User: What is the target, and where does the binder sit?

Advisor: It is a RelE/ParE family toxin from a type II toxin-antitoxin system in Balneolaceae, or possibly one domain of it. The site spans its N-terminus, a helix, the following loop and a nearby strand. All structures here are computed, and each effect comes from comparing predicted interfaces, with nothing measured.

User: Here are the sequences.

Target: MAEKLPVIWSRESSAKVEEIKAYLLEEWSKKEVESFLKELKSFEDRIELFPKLYPASQKRSNMRKAVITKQQSVIYQVLESTIQIVTILDNRQDN

Starting minibinder: DEEEEAELEEELEELKKKLIDLRKQMDKMEKQAAKINKSIDYGDDGYEEYSALEKQFDDLIKQYNYVRERYEELKRALQ

A model of the two together, with the target as the first chain:
């Protein structure tokens, strides 16, 4: 049976989540915040069981990129016993 | 009692069969995701196709976790 790997959020990735939540609440509403958090939880549930579900980074094979919304992507790393969330990319910041 | 244990063992076997079937469906879907990932190179089109697949995957994960929890509970009760 598939075993779950613990998902570890770095301090940087956690801070990025809070930044995105603040933006969504300020510019949109609590409903958008809740939707974003639901997408993150769904993402966690997927990679806990299938760590290699999302494509590997072209630059590094041990890093993977998951598009979770049109505006946000999660960069994560599959290690021997854990999954490390490295950062969240926010397309609003791209020129 | 023996009748109750036989009924529980039968249920355990049915849950095991369902876990195997769900695993097959998840493996099949992982292959489909891999094909989509190869054809997608960071575009918005890839997002929509992958999102639809993710929804199906979420349904399977929900079923799998529910059945797995039931299976483990029953297995523990029979030991």
């Amino acid at each position: 049976m598939a075993e779950k790997l613990p998902v570890i959020w770095s301090r940087e990735s956690s801070a990025k989540v809070e930044e995105i939540k603040a933006y969504l609440l300020e510019e949109w509403s609590k409903k958008e915040v809740e939707s974003f958090l639901k997408e993150l939880k769904s993402f966690e549930d997927r990679i806990e069981l299938f760590p290699k579900l999302y494509p590997a980074s072209q630059k590094r094979s041990n890093m993977r990129k998951a598009v979770i919304t049109k505006q946000q992507s999660v960069i994560y790393q599959v290690l021997e016993s854990t999954i490390q969330i490295v950062t969240i990319l926010d397309n609003r910041q791209d020129n | 009692d023996e009748e109750e244990e036989a009924e529980l063992e039968e249920e355990l076997e049915e849950l095991k069969k369902k876990l195997i079937d769900l695993r097959k469906q998840m493996d099949k879907m992982e292959k489909q995701a891999a094909k989509i990932n190869k054809s997608i190179d960071y575009g918005d089109d890839g997002y929509e196709e992958y999102s639809a697949l993710e929804k199906q995957f979420d349904d399977l994960i929900k079923q799998y976790n529910y059945v797995r929890e039931r299976y483990e509970e029953l297995k523990r009760a029979l030991q």

The first candidate carries R23K, A33K, I61M and Y64L. In the binder's first helix, R23 touches target A2 and A33 grazes L53. In its second, I61 rests on target R46 and L49, while Y64 meets L49 and hydrogen-bonds to A2's backbone. What happens?

Advisor: It ranks about level with the start, which remains the incumbent. K23 and L64 lose the A2 contacts, and K33 sits near the like-charged target R46. However, M61 adds target D45, and the pose shifts so that binder Y50 reaches target V67. Gains and losses may cancel.

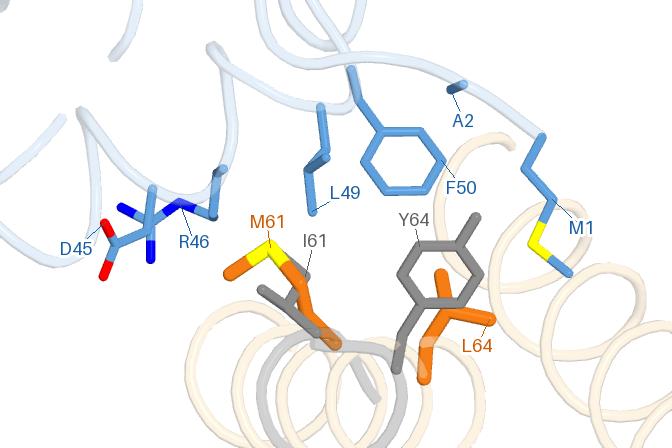
I61M and Y64L near target A2, D45, R46, L49 and F50, with old side chains gray, new ones orange and target residues blue. Dashes in these pictures mark polar contacts in a single prediction; the description keeps to bonds found in a majority of the models.

User: What about R23E, Y50R and R68D? Binder Y50 lies against target Y54 and bonds to L53's backbone, while R68 skims target K4.

Advisor: The ranking hardly moves, so the incumbent stays. E23 touches target M1 and bonds to A2's backbone, R50 keeps Y54 but loses the L53 bond, and D68 has no steady partner. One backbone bond may be replacing another.

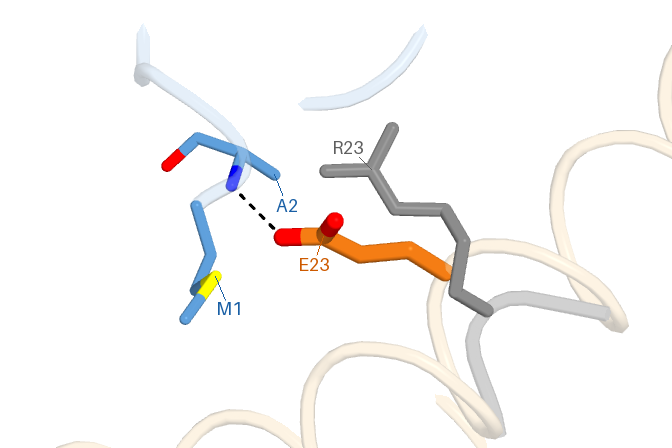
R23E beside target M1 and A2.

User: And D27E with N37Q, both in the first helix? D27 has no lasting contact, and N37 touches target P55.

Advisor: This also ties, and neither is kept. Both side chains grow by a methylene without finding new partners.

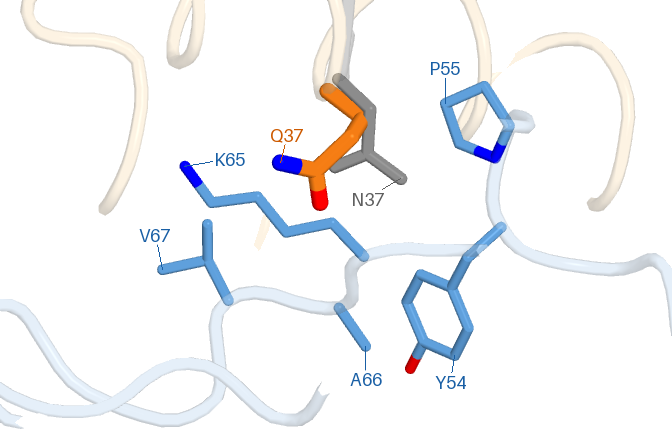
N37Q near target Y54, P55 and V67, with the old binder laid onto the new pose.

User: What does I61H do, replacing the isoleucine against target R46 and L49?

Advisor: It ranks lower, with no reliable pose. A polar ring probably suits leucine and arginine's hydrocarbon stem less well than an aliphatic side chain does.

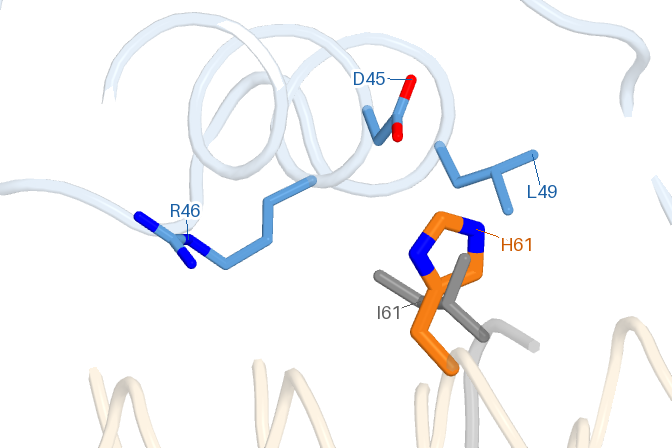
I61H beside target D45, R46 and L49.

User: Next come R23H, E30Q, S39K and I61L. Binder E30 leans on target F50, S39 is free, and R23 and I61 have their starting contacts.

Advisor: This candidate ranks higher and becomes the incumbent. H23 meets target F50, while Q30 touches K52 and L53 and bonds to L53's backbone. L61 covers target D45 and R46, K39 stays free, and binder R68 reaches target M1. Better coverage of the loop may help, but no single substitution can be credited.

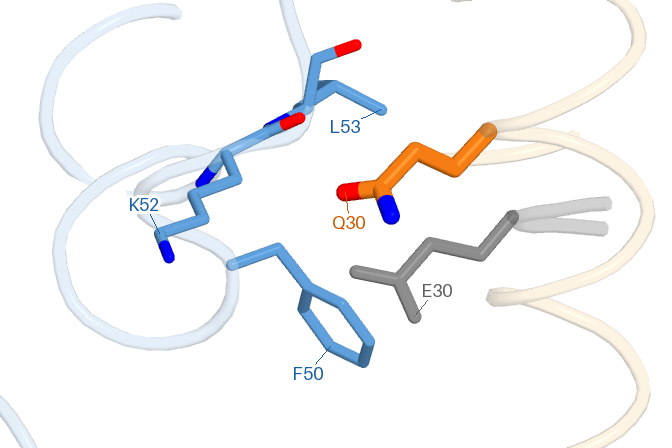
E30Q with target F50, K52 and L53.

User: From there, what about D27E, Q30V and Y71W? D27 now brushes target F50, Q30 holds that backbone bond, and Y71, in the second helix, touches target M1.

Advisor: The trio ranks higher and is carried forward. V30 gives up the bond and settles against F50, W71 stays on M1, and E27 still only brushes F50. Nonpolar packing by valine or the larger tryptophan ring could be responsible.

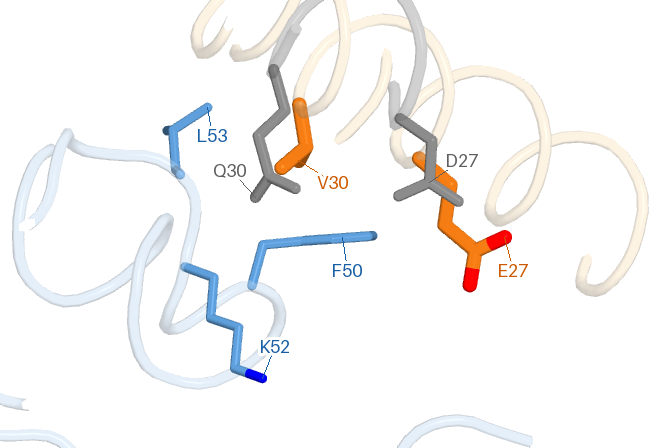
Q30V and D27E near target F50, K52 and L53.

User: Suppose we make M26I and E27A. M26 lies on target F50, which E27 just grazes.

Advisor: The pair ranks lower and is dropped. I26 still touches F50, but A27 and binder V30 lose it. Branched isoleucine may fit the ring less well than flexible methionine, though the substitutions aren't separated.

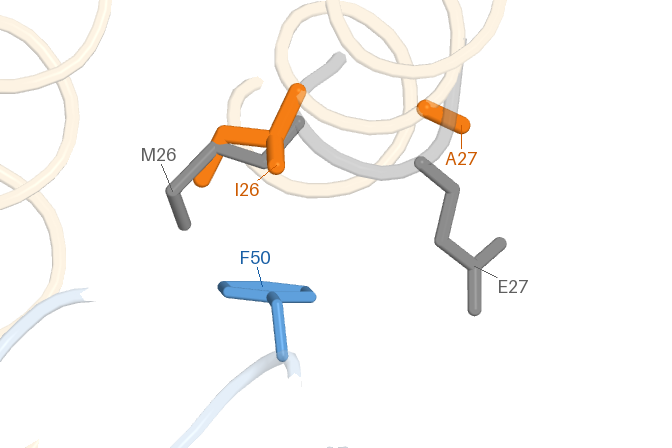
M26I and E27A around target F50.

User: How about Y47R with E54Q, in the second helix? Y47 touches target V67, T69 and K70. Binder E54 forms a salt bridge with target R46 and a hydrogen bond with target Y54.

Advisor: That ranks far lower, and no dependable pose emerges. Glutamine cannot keep the salt bridge, and arginine would replace aromatic packing with a positive charge near K70. Either could explain the fall.

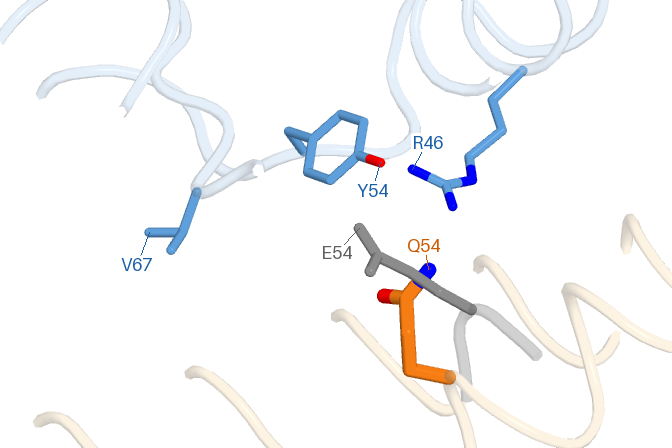
E54Q with target R46, Y54 and V67.

User: And A34Q with Y50I? Binder A34 has no steady partner, while Y50 still touches target Y54 and bonds to L53's backbone.

Advisor: They rank higher, giving a new incumbent. Q34 bonds to target K52's backbone, and I50 makes no lasting contact. Binder N65 gains a bond to target K4, while binder F57 loses target L53. The new bonds may outweigh the losses; evidently the tyrosine is dispensable here.

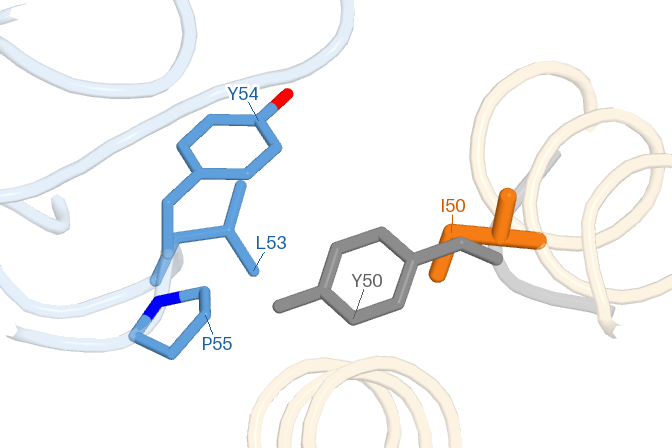
Y50I near target L53, Y54 and P55.

User: What does N37Q do alone on this incumbent? N37 still touches target P55.

Advisor: Now it ranks higher and is kept. Q37 lies against target Y54, P55 and V67 and bonds to V67's backbone. Binder A33, Q34 and K38 also gain contacts along the target loop. Since N37Q changes little earlier, alongside D27E, its extra reach seems to need the right surroundings, perhaps the room left by Y50I.

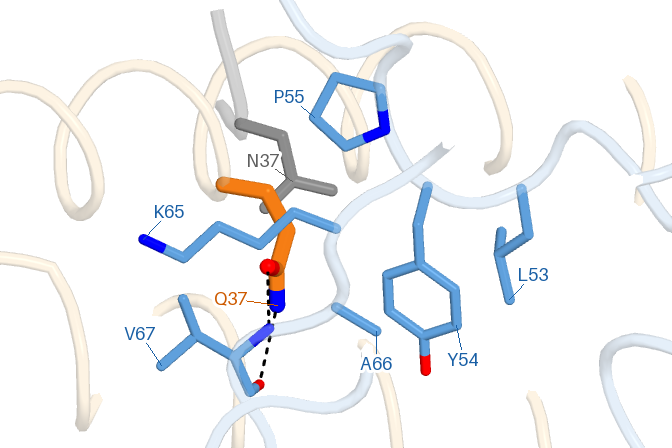
N37Q among target Y54, P55 and V67.

User: And K55R, at a second-helix position with no steady target contact?

Advisor: The rank is essentially unchanged, and the incumbent stands. R55 keeps the charge and likewise finds no partner. Some contacts elsewhere lapse, including binder D41 with target K65, at no apparent cost.

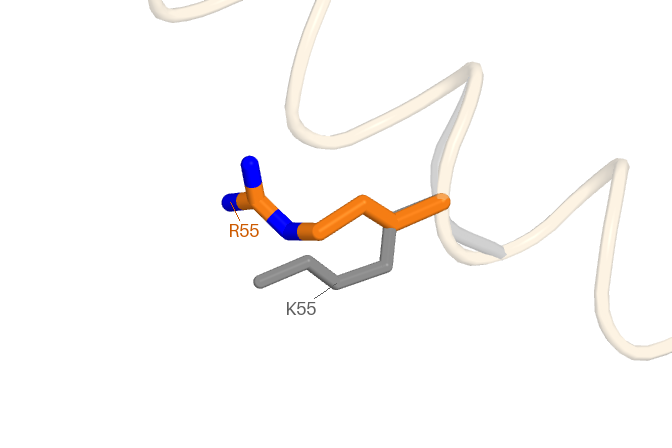
K55R, with no target residue close enough to draw.

User: What if K55R comes with Y66H and R68E? Binder Y66 is also free, while R68 now bonds to target A2's backbone.

Advisor: Together they rank lower and are discarded. R55 and H66 stay free, and E68 trades the backbone bond for a salt bridge with target K4. Binder Q37 loses its bond to target V67, and binder I40 loses V67 too. K55R alone is neutral, so suspicion falls on the other substitutions, despite the new charge pair.

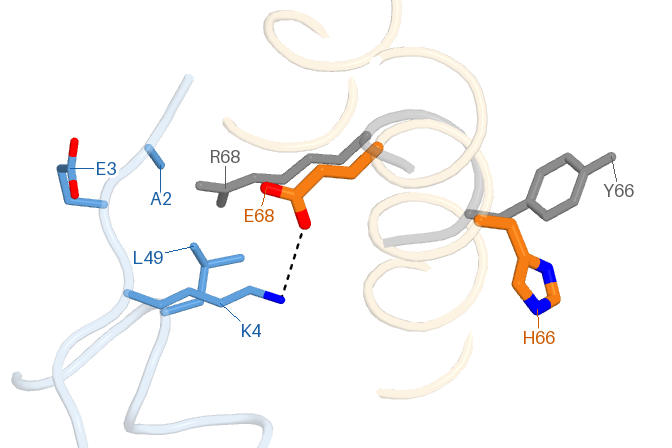
R68E and Y66H near target A2, E3, K4 and L49.

User: What about G43P, in the loop between the binder's helices? The glycine has no steady target contact.

Advisor: It ranks far lower, without a trustworthy pose. Glycine allows backbone angles that proline forbids, so the turn that positions the helices is probably disturbed.

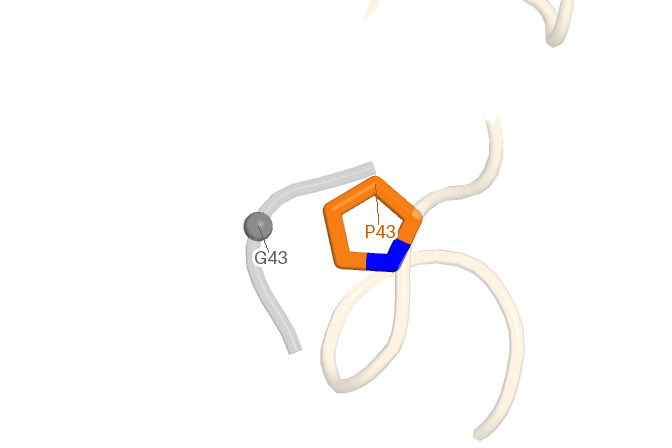
G43P laid onto the earlier design's pose, with no target residue close enough to draw.

User: And A6P, near the start of the first helix, also without a target partner?

Advisor: It ranks about the same and isn't adopted. P6 stays clear of the target, though binder V30 loses target F50. Proline may be tolerable because any disruption is confined to the helix's tip.

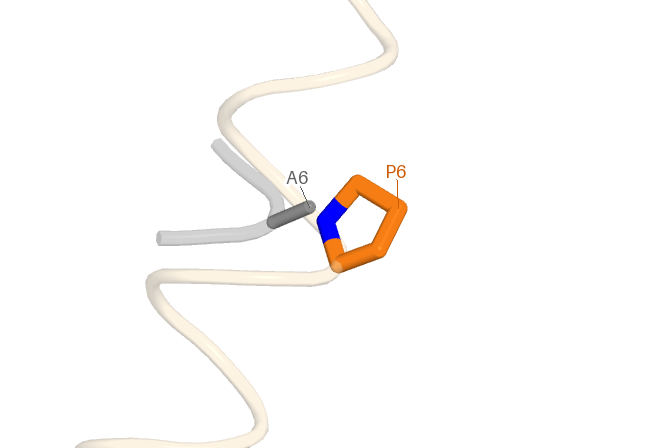
A6P, with no target residue close enough to draw.

User: What happens with G43P and R68E together, replacing the loop glycine and the arginine bonded to target A2?

Advisor: The candidate ranks far lower, and its placement is uncertain. G43P does that alone, so this says little about E68 beyond its failure to compensate.

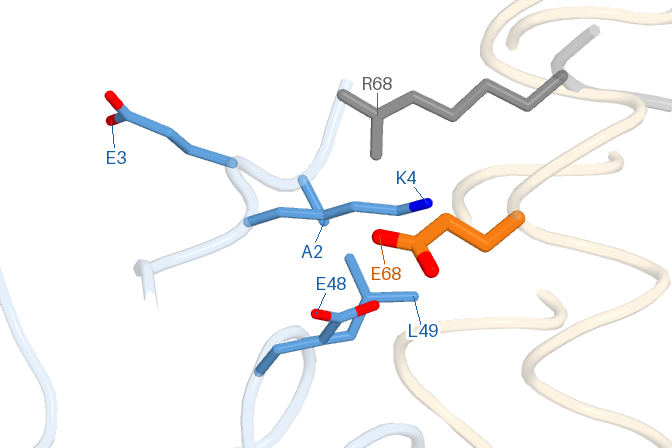
R68E near target A2, E3 and K4, with the variant laid onto the earlier design's pose.

User: And H23K, M26L and W71Y? H23 touches target A2 and F50, M26 touches F50, and W71 touches M1.

Advisor: This set ranks lower, leaving the incumbent in place. K23 loses F50 and only skims M1 and A2, while L26 and Y71 keep their partners. Binder A33, I40 and D41 lose contacts too. Thinner packing around F50 and M1 is a plausible cause, though no substitution is isolated.

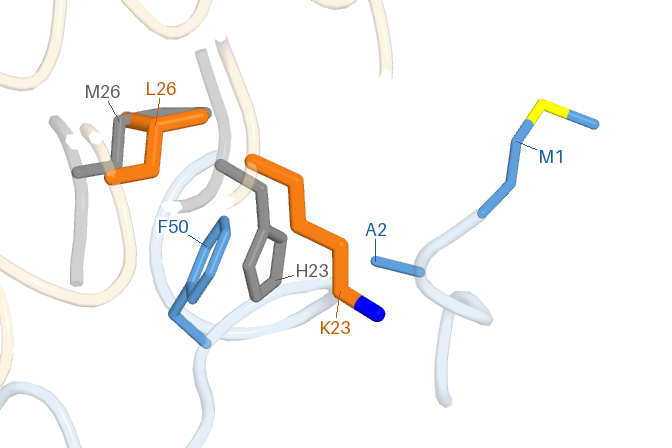
H23K and M26L near target M1, A2 and F50.

User: Which design is best overall?

Advisor: The one carrying R23H, D27E, E30V, A34Q, N37Q, S39K, Y50I, I61L and Y71W. It ranks far higher than the start, with a confidently predicted interface.

Final sequence: DEEEEAELEEELEELKKKLIDLHKQMEKMVKQAQKIQKKIDYGDDGYEEISALEKQFDDLLKQYNYVRERWEELKRALQ

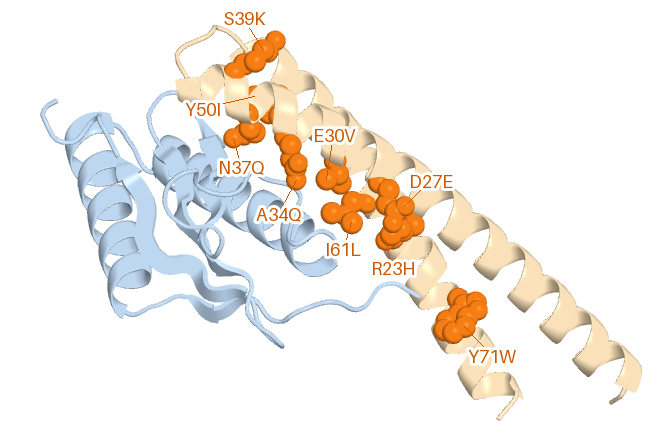
The final complex, with the target pale blue, the binder pale orange and side chains that differ from the start as orange spheres.

User: So what does this target want from a binder?

Advisor: The predictions favor nonpolar and aromatic packing around target F50 and L53, supplied by binder H23, M26, V30, A33 and F57. They favor glutamines at binder 34 and 37, which reach the backbone of target K52 and V67; only Q37's benefit is isolated, and it depends on context.

Target R46 pairs with the acidic binder E54 and D58, with aliphatic L61 alongside. Binder Y47 covers target V67 and K70. At the target's N-terminus, binder W71 lies on M1, while Y64 and R68 bond to A2's backbone.

The predictions argue against proline in place of binder G43, histidine at 61, and making Y47R and E54Q together. More tentatively, they discourage replacing M26 or making R68E, both seen only in combinations.